# Reading an antibody interface one substitution at a time

The target was a DUF7455 domain-containing protein from Cellulomonadaceae, possibly just one domain of it, and the binder was an antibody Fv.

Target sequence: MTALTLDTLAPELTRQDRCDRCGAQAFVKATIPTADGMELLFCGHHFRAHELKLVAAGATIQDERHRIDEQAAERV

Starting antibody: VH: QVQLVQSGAEVKKPGASVKVSCKASGYTFTDIVIHWVRQAPGQGLEWMGYINARYDATKYNEKFKGKATMTSDTSASTAYMELSSLRSDDTAVYYCARPLDRDADGLAYWGQGTTVTVSS VL: DIVMTQSPSTLSASVGDRVTITCKASQGVGQELAWYQQKPGKAPKLLISDASTLQSGVPSRFSGSGSGTEFTLTISSLQPDDFATYFCQQHLGFPYTFGQGTKLEIK

Predicted complex (target, then binder):
Amino acid sequence: MTALTLDTLAPELTRQDRCDRCGAQAFVKATIPTADGMELLFCGHHFRAHELKLVAAGATIQDERHRIDEQAAERV
Amino acid sequence: QVQLVQSGAEVKKPGASVKVSCKASGYTFTDIVIHWVRQAPGQGLEWMGYINARYDATKYNEKFKGKATMTSDTSASTAYMELSSLRSDDTAVYYCARPLDRDADGLAYWGQGTTVTVSS
Amino acid sequence: DIVMTQSPSTLSASVGDRVTITCKASQGVGQELAWYQQKPGKAPKLLISDASTLQSGVPSRFSGSGSGTEFTLTISSLQPDDFATYFCQQHLGFPYTFGQGTKLEIK
């Protein structure tokens, strides 16, 4: 489950990673293998809006949306 | 009705700068990104980048980094693009455009275009 | 960058003809493709997005098809108003890139 997020410090997305569609903080990276490894970054909203199209394009998904819920829980 | 109205034609000398405006109306300016697209005389279309006024976020085509600077004034519902160190090959029509809605990617609404002519 | 290549560069046809314009992407783009019409002195007009989704107000004689690397725009019965240049554009990723255009001339 979360061992990668704790143990490896793999190149996780940070606040400096921005959604390609709107510039909000990105929580998902999609890599298109047939487009020279094109990497696309998405906020939660735009990932949901584009998910089916990204899958149709053969994307590999690095999904960190669980971190949205952790951050959003304090706003109320 | 959604409308994008651009500033008028400009004639500039090499080395000068120009700032093109794109005034938006008929929607909440901060809801939708504004893209910039150029078209050199008799040629095709080139995407230059976008600006999102809500997040003060920009994305540039690498070809135009250092040449173009995109900004916005939310109180005036206006996007701007400044071109610096103008050269004759910067002569083109410059368009602002936006997608149909927040989720769409095709550019559904376009400004009328601003002709920038750079000549010595 | 994803290179978009259109064919033919120029197409001559008569009113009433069925015409097709082809667009090839240098890499797969799924269905992330738009078609635009542009008349001299005017901004481009979006006809089709997502390969086949006809935009509101666009005549039903226009249709789009394809996925991946090959796409077509079809006009089922050419009208005088359809004299224009047509561009495809991938909208999978940035930079967005356009085809070089196809000029449609009516005989």

The site centred on a target loop running from Cys19 to Ala24, which met both the heavy variable domain (VH) and the light one (VL). The target also offered a helical surface bearing His45, His46, Ala49, His50 and Lys53, and a nonpolar patch formed by the strand residues Ile32, Met38 and Leu40.

Residues are numbered sequentially along each chain, without an antibody numbering scheme. All structures and changes in binding were computed predictions, and none was confirmed by measurement. Each mutant was built on the current lead, initially the starting antibody, and compared with it.

## 1. VH D103T

VH Asp103, in CDR-H3, hydrogen-bonded to target His45 and rested against target Ala49. The D103T mutant's predicted grip on the target was looser than before.

Its bound arrangement was too uncertain to describe. Threonine lacks the charge and branches close to the backbone, so it may have been a poorer partner for the histidine.

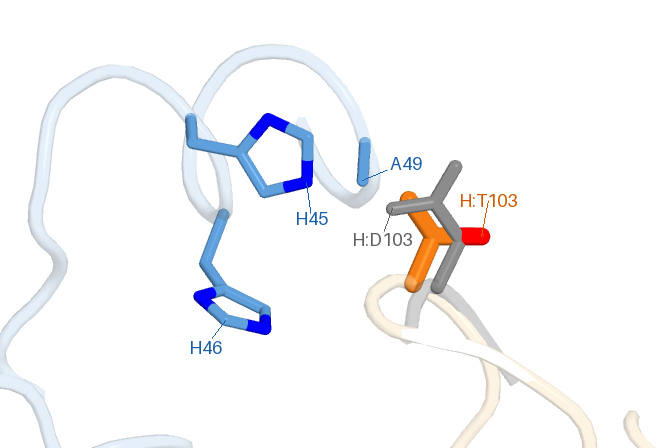
VH D103T is shown with the old side chain in gray, the new one in orange, and target His45, His46 and Ala49 in blue. The close-ups each come from a single predicted structure, whose polar contacts are dashed; some don't hold up in repeat predictions, and the text doesn't count them.

## 2. VH V33M

In CDR-H1, VH Val33 lay against target Cys22. Consider V33M, which was predicted to leave binding about where it was and was not kept.

The longer methionine also reached target Asp20 and Arg21, but the pose shifted. VH Tyr50 lost its hydrogen bonds to target Cys19 and Asp20, while VL picked up contacts at target Thr34 and Asp36. Gains and losses may have cancelled.

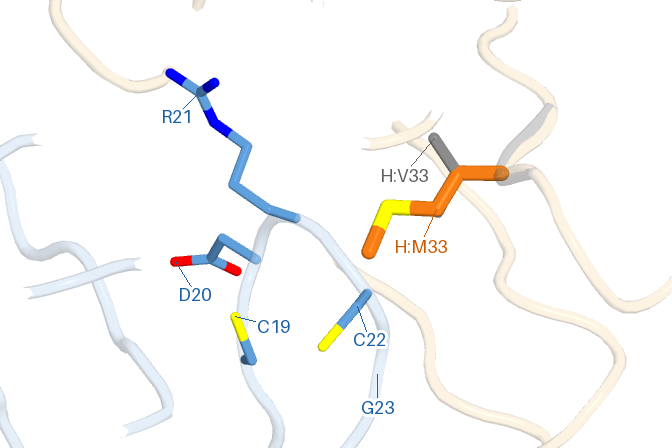
VH V33M is shown beside target Cys19 through Gly23, with the old binder laid onto the new pose.

## 3. VH Y50E

VH Tyr50, in CDR-H2, hydrogen-bonded to the backbone of target Cys19 and Asp20 and leaned on target Asp20 and Arg21. Y50E led to a predicted loss of affinity.

No reliable pose emerged. Glutamate probably could not replace the ring's surface or the hydroxyl's ability to donate a hydrogen bond, and target Asp20 may have repelled it.

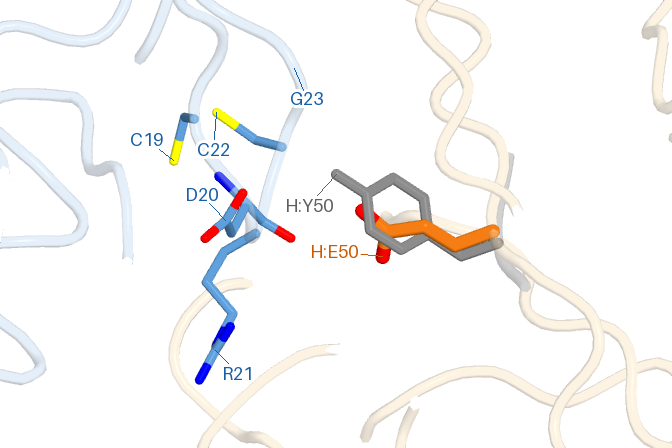
VH Y50E is shown with the target loop from Cys19 to Gly23.

## 4. VH R102L

VH Arg102, in CDR-H3, lay against target His45, while its backbone hydrogen-bonded to target His46. The binder bearing R102L was predicted to engage the target about as tightly as the current lead, which stayed in place.

Leucine preserved the backbone bond and touched both histidines, suggesting that the positive charge was dispensable.

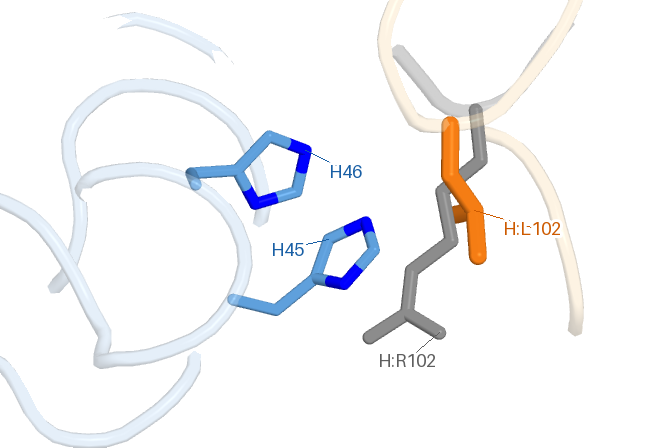
VH R102L is shown next to target His45 and His46.

## 5. VL G93V

VL Gly93, in CDR-L3, only grazed target Met38 and Leu40. With G93V, the modelled grip was looser than before.

The mutant could not be placed with confidence. Valine might seem suited to such nonpolar neighbours, but there may have been no room for it, or the loop may have needed backbone angles that favor glycine.

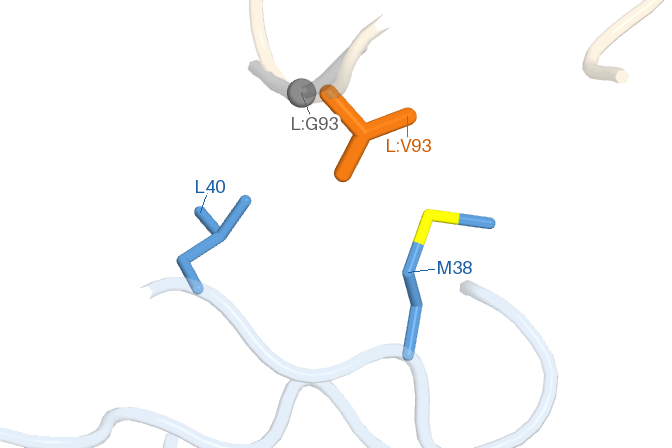
VL G93V is shown near target Met38 and Leu40.

## 6. VH D105F

In CDR-H3, VH Asp105 formed salt bridges with target Arg21 and Lys53 and a hydrogen bond with target His50, nestling against the arginine and histidine. Consider D105F, which was predicted to worsen binding greatly.

Its contacts remained uncertain. A bulky, uncharged ring cannot form those salt bridges, and it probably crowded this polar, positive part of the site.

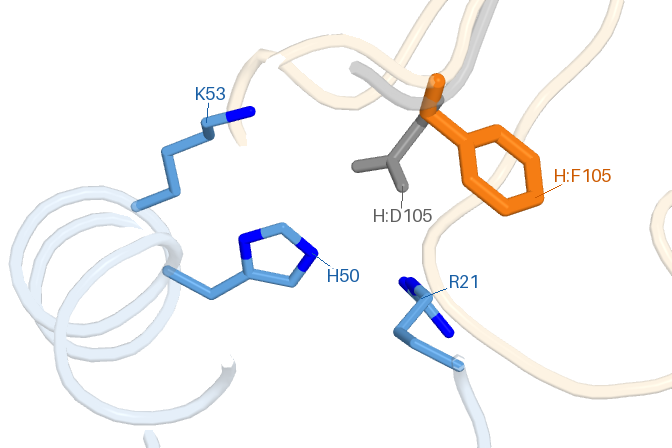
VH D105F is shown with target Arg21, His50 and Lys53, with the mutant laid onto the earlier design's pose.

## 7. VH Y55W

VH Tyr55, in CDR-H2, touched target Ala24. Y55W came out roughly level in predicted affinity and was not carried forward.

Tryptophan covered target Gly23 as well, and VH Asp103 gained packing against target His45. The extra contact apparently added little to what tyrosine already supplied.

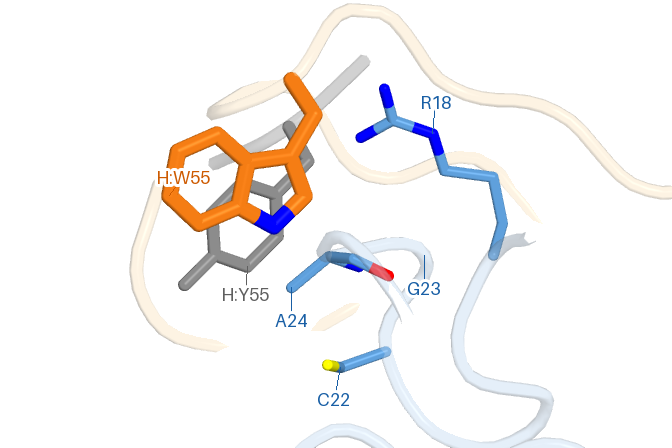
VH Y55W is shown with target Arg18, Cys22, Gly23 and Ala24.

## 8. VL G93I

This substitution returned to VL Gly93, at the fringe of target Met38 and Leu40. The binder bearing G93I was expected to engage the target less tightly than the current lead.

As with valine, there was no trustworthy pose. Both residues branch near the backbone, which pointed again to limited space or loop geometry.

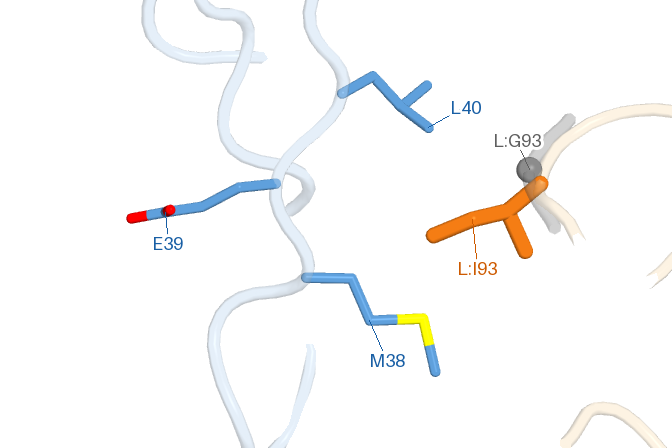
VL G93I is shown beside target Met38, Glu39 and Leu40.

## 9. VL E32D

VL Glu32, in CDR-L1, lay against target Lys53 and formed a salt bridge with it. The E32D mutant's predicted grip was tighter than before, and it became the current lead.

Aspartate kept both interactions. Elsewhere, VH Lys59 gained packing against target Asp20, and VL Leu92 lost touch with target Ile32. The contacts did not clearly explain the gain, though a shorter acid may have held the lysine while giving up less flexibility.

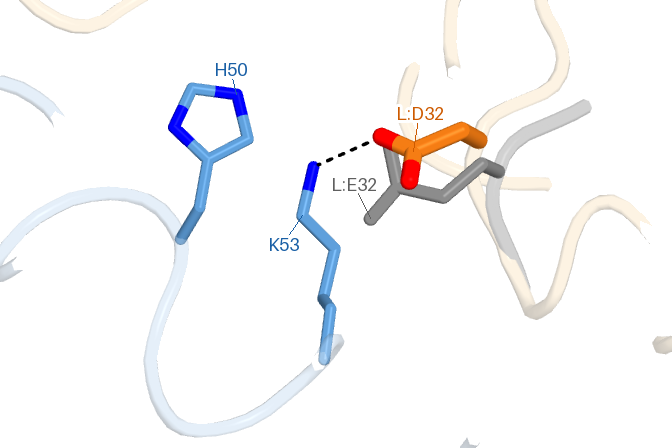
VL E32D is shown with target His50 and Lys53.

## 10. VL G28S

VL Gly28, in CDR-L1, shared a backbone-to-backbone hydrogen bond with target Thr34. Consider G28S, which sharply worsened computed binding.

The model gave no dependable picture of the complex. Serine can make the same backbone bond in principle, so its side chain may instead have clashed or altered a turn that relied on glycine.

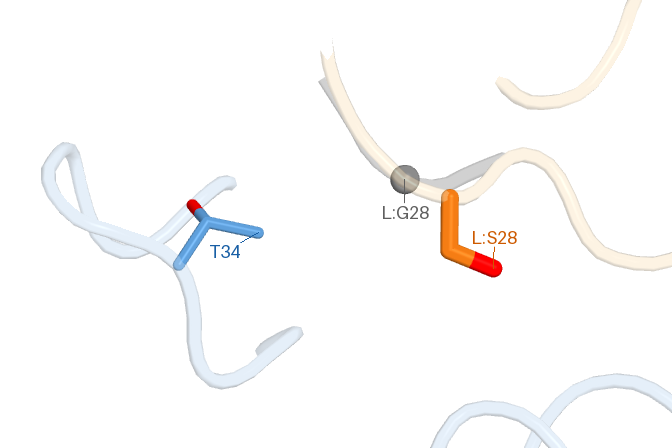
VL G28S is shown next to target Thr34.

## 11. VL L92Q

In the current lead, VL Leu92 of CDR-L3 touched target Leu40 and hydrogen-bonded through its backbone to target Arg21. L92Q brought a drop in predicted affinity.

Glutamine kept that bond but traded target Leu40 for Met38, and the bond between VL Gly28 and target Thr34 disappeared. A polar amide probably suited this greasy patch less well than leucine.

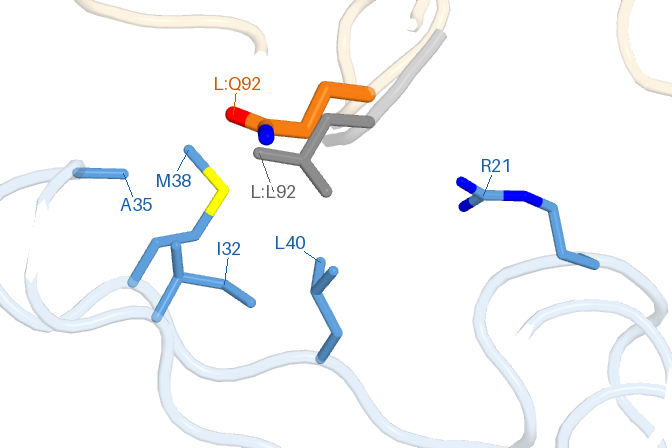
VL L92Q is shown among target Arg21, Ile32, Ala35, Met38 and Leu40.

## 12. VL Y96R

VL Tyr96, in CDR-L3, made only glancing contact with target Arg21. The binder bearing Y96R was predicted to engage the target more tightly than the current lead, so the substitution was carried forward with VL E32D.

The contacts did not explain this. The new arginine sat near the like charge of target Arg21. VH Asp105 also lost its hydrogen bond to target His50 and salt bridge to target Lys53, and VL His91 lost its backbone bond to target Arg21.

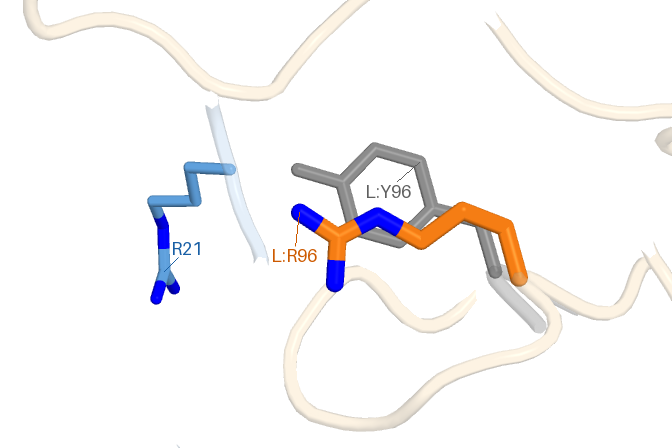
VL Y96R is shown beside target Arg21.

## 13. VH R102P

VH Arg102 still rested on target His45, with its backbone bonded to target His46. The R102P mutant's modelled grip was looser than before.

Proline retained the bond but lost the packing against target His45, which VH Asp103 picked up. Its compact ring may have covered the histidine too poorly, or constrained CDR-H3 in a way that leucine had not.

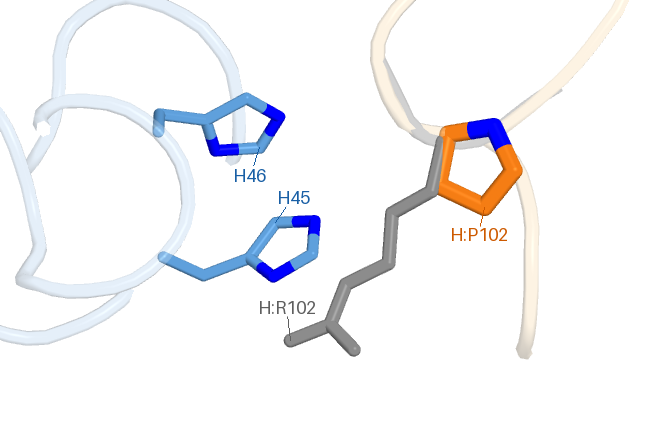
VH R102P is shown with target His45 and His46.

## 14. VH R102Y

Consider next R102Y, which replaced the same VH arginine beside target His45 and His46. It was predicted to worsen binding.

Tyrosine kept the backbone bond and touched both histidines and target Cys22, yet VL Gly28 lost its bond to target Thr34. Since leucine had been tolerated in an earlier lead, the likelier problem was a large, rigid ring disturbing the overall fit.

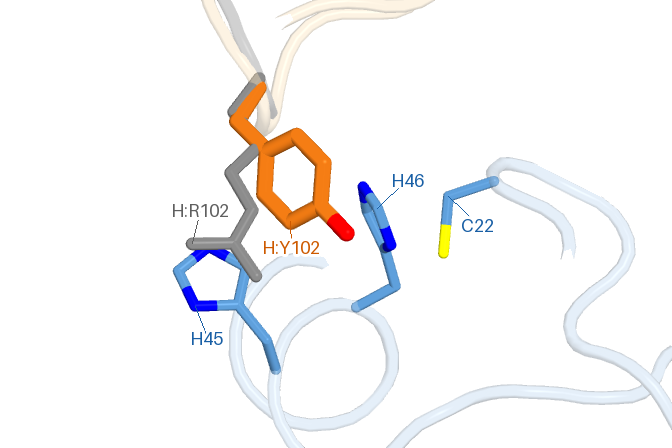
VH R102Y is shown with target Cys22, His45 and His46.

## 15. VH V33P

VH Val33 remained against target Cys22 in the current lead. V33P gave approximately the same predicted affinity, and valine was retained.

Proline merely brushed target Arg21, while VH Tyr55 gained contact with target Cys22 and Gly23. Together with the methionine result, this suggested a tolerant position whose neighbours could adjust.

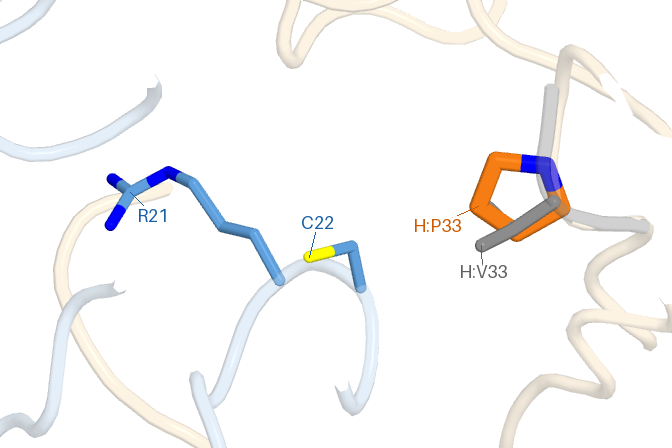
VH V33P is shown near target Arg21 and Cys22.

## 16. VH A57G

VH Ala57, in CDR-H2, sat against target Gly23. The binder bearing A57G was predicted to engage the target far less tightly than the current lead.

Glycine made no lasting contact. Although VH Tyr55 now touched target Gly23, VH Tyr50 lost its hydrogen bonds to the backbone of target Cys22 and Gly23, along with its packing against that cysteine. The alanine methyl may have both filled a gap and steadied CDR-H2.

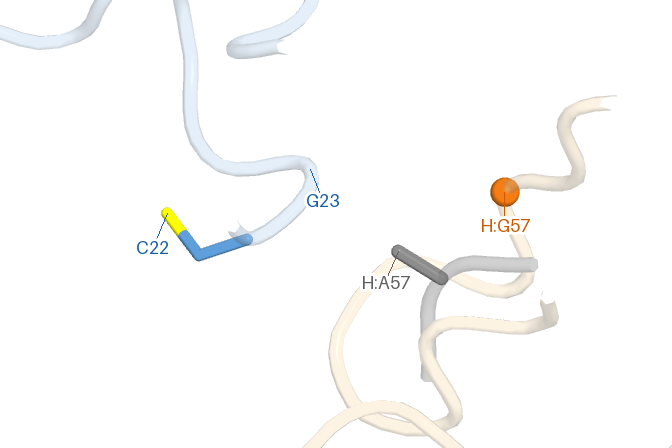
VH A57G is shown beside target Cys22 and Gly23.

## 17. VL G30L

VL Gly30, in CDR-L1, had no consistent contact with the target. The G30L mutant's predicted grip was far tighter than before, making it the current lead.

Leucine reached target Ile32 and Ala57, probably burying nonpolar surface that glycine had left uncovered. Nearby changes may also have contributed: VL Asp32 gained a salt bridge to target Arg21, and VL Gln27 exchanged packing against target Ala35 for a hydrogen bond to its backbone. The gain came despite VL Ile2 leaving target Met38 and VL Gly28 losing its bond to target Thr34.

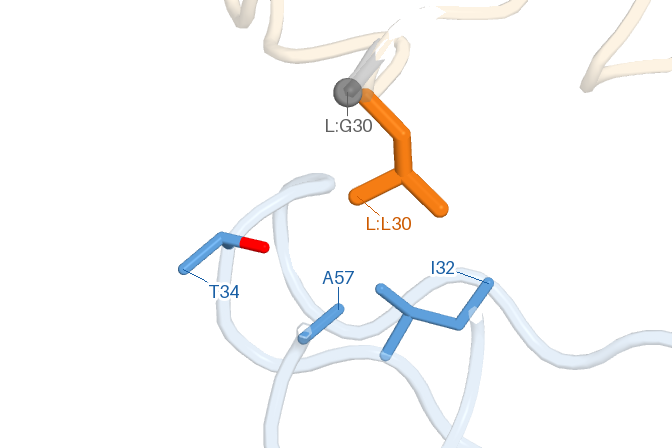
VL G30L is shown with target Ile32, Thr34 and Ala57.

## What the target wants from a binder

The best design combined VL E32D, Y96R and G30L, and was predicted to bind far better than the start, with a confidently modelled interface.

Final antibody: VH: QVQLVQSGAEVKKPGASVKVSCKASGYTFTDIVIHWVRQAPGQGLEWMGYINARYDATKYNEKFKGKATMTSDTSASTAYMELSSLRSDDTAVYYCARPLDRDADGLAYWGQGTTVTVSS VL: DIVMTQSPSTLSASVGDRVTITCKASQGVLQDLAWYQQKPGKAPKLLISDASTLQSGVPSRFSGSGSGTEFTLTISSLQPDDFATYFCQQHLGFPRTFGQGTKLEIK

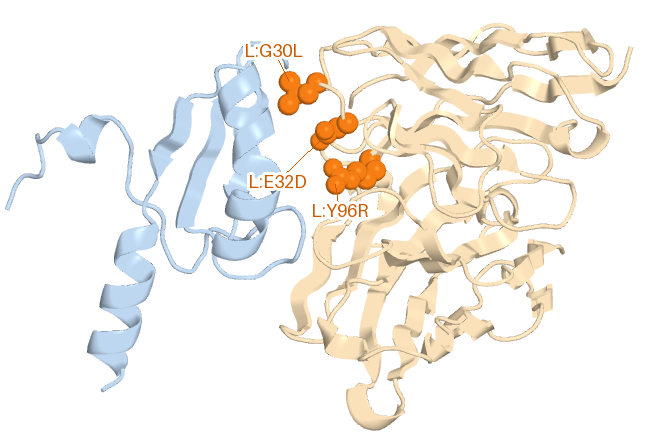
The final complex is shown with the target in pale blue, the binder in pale orange, and the side chains changed by VL G30L, E32D and Y96R as orange spheres.

At the target's Cys19 to Ala24 loop, the predictions favored VH Tyr50, whose ring packed while its hydroxyl offered hydrogen bonds, supported by the small VH Ala57. Along the target's nonpolar surface, they favored leucines at VL 30 and 92. Acids suited the target's histidine and basic residues: VH Asp103 faced target His45, VH Asp105 faced target Arg21, and the short VL Asp32 bridged target Arg21 and Lys53. Arginine was preferred over tyrosine at VL 96, for no evident structural reason.

VH 33 tolerated methionine or proline, VH 55 tryptophan, and VH 102 leucine, all without predicted benefit. The predictions argued against proline or tyrosine at VH 102, glutamate at VH 50, glycine at VH 57, glutamine at VL 92, and giving up the acids at VH 103 and 105. Glycines had to be judged individually: VL 28 and 93 fared worse with every side chain tried, whereas VL 30 gained from one that could reach a nonpolar patch.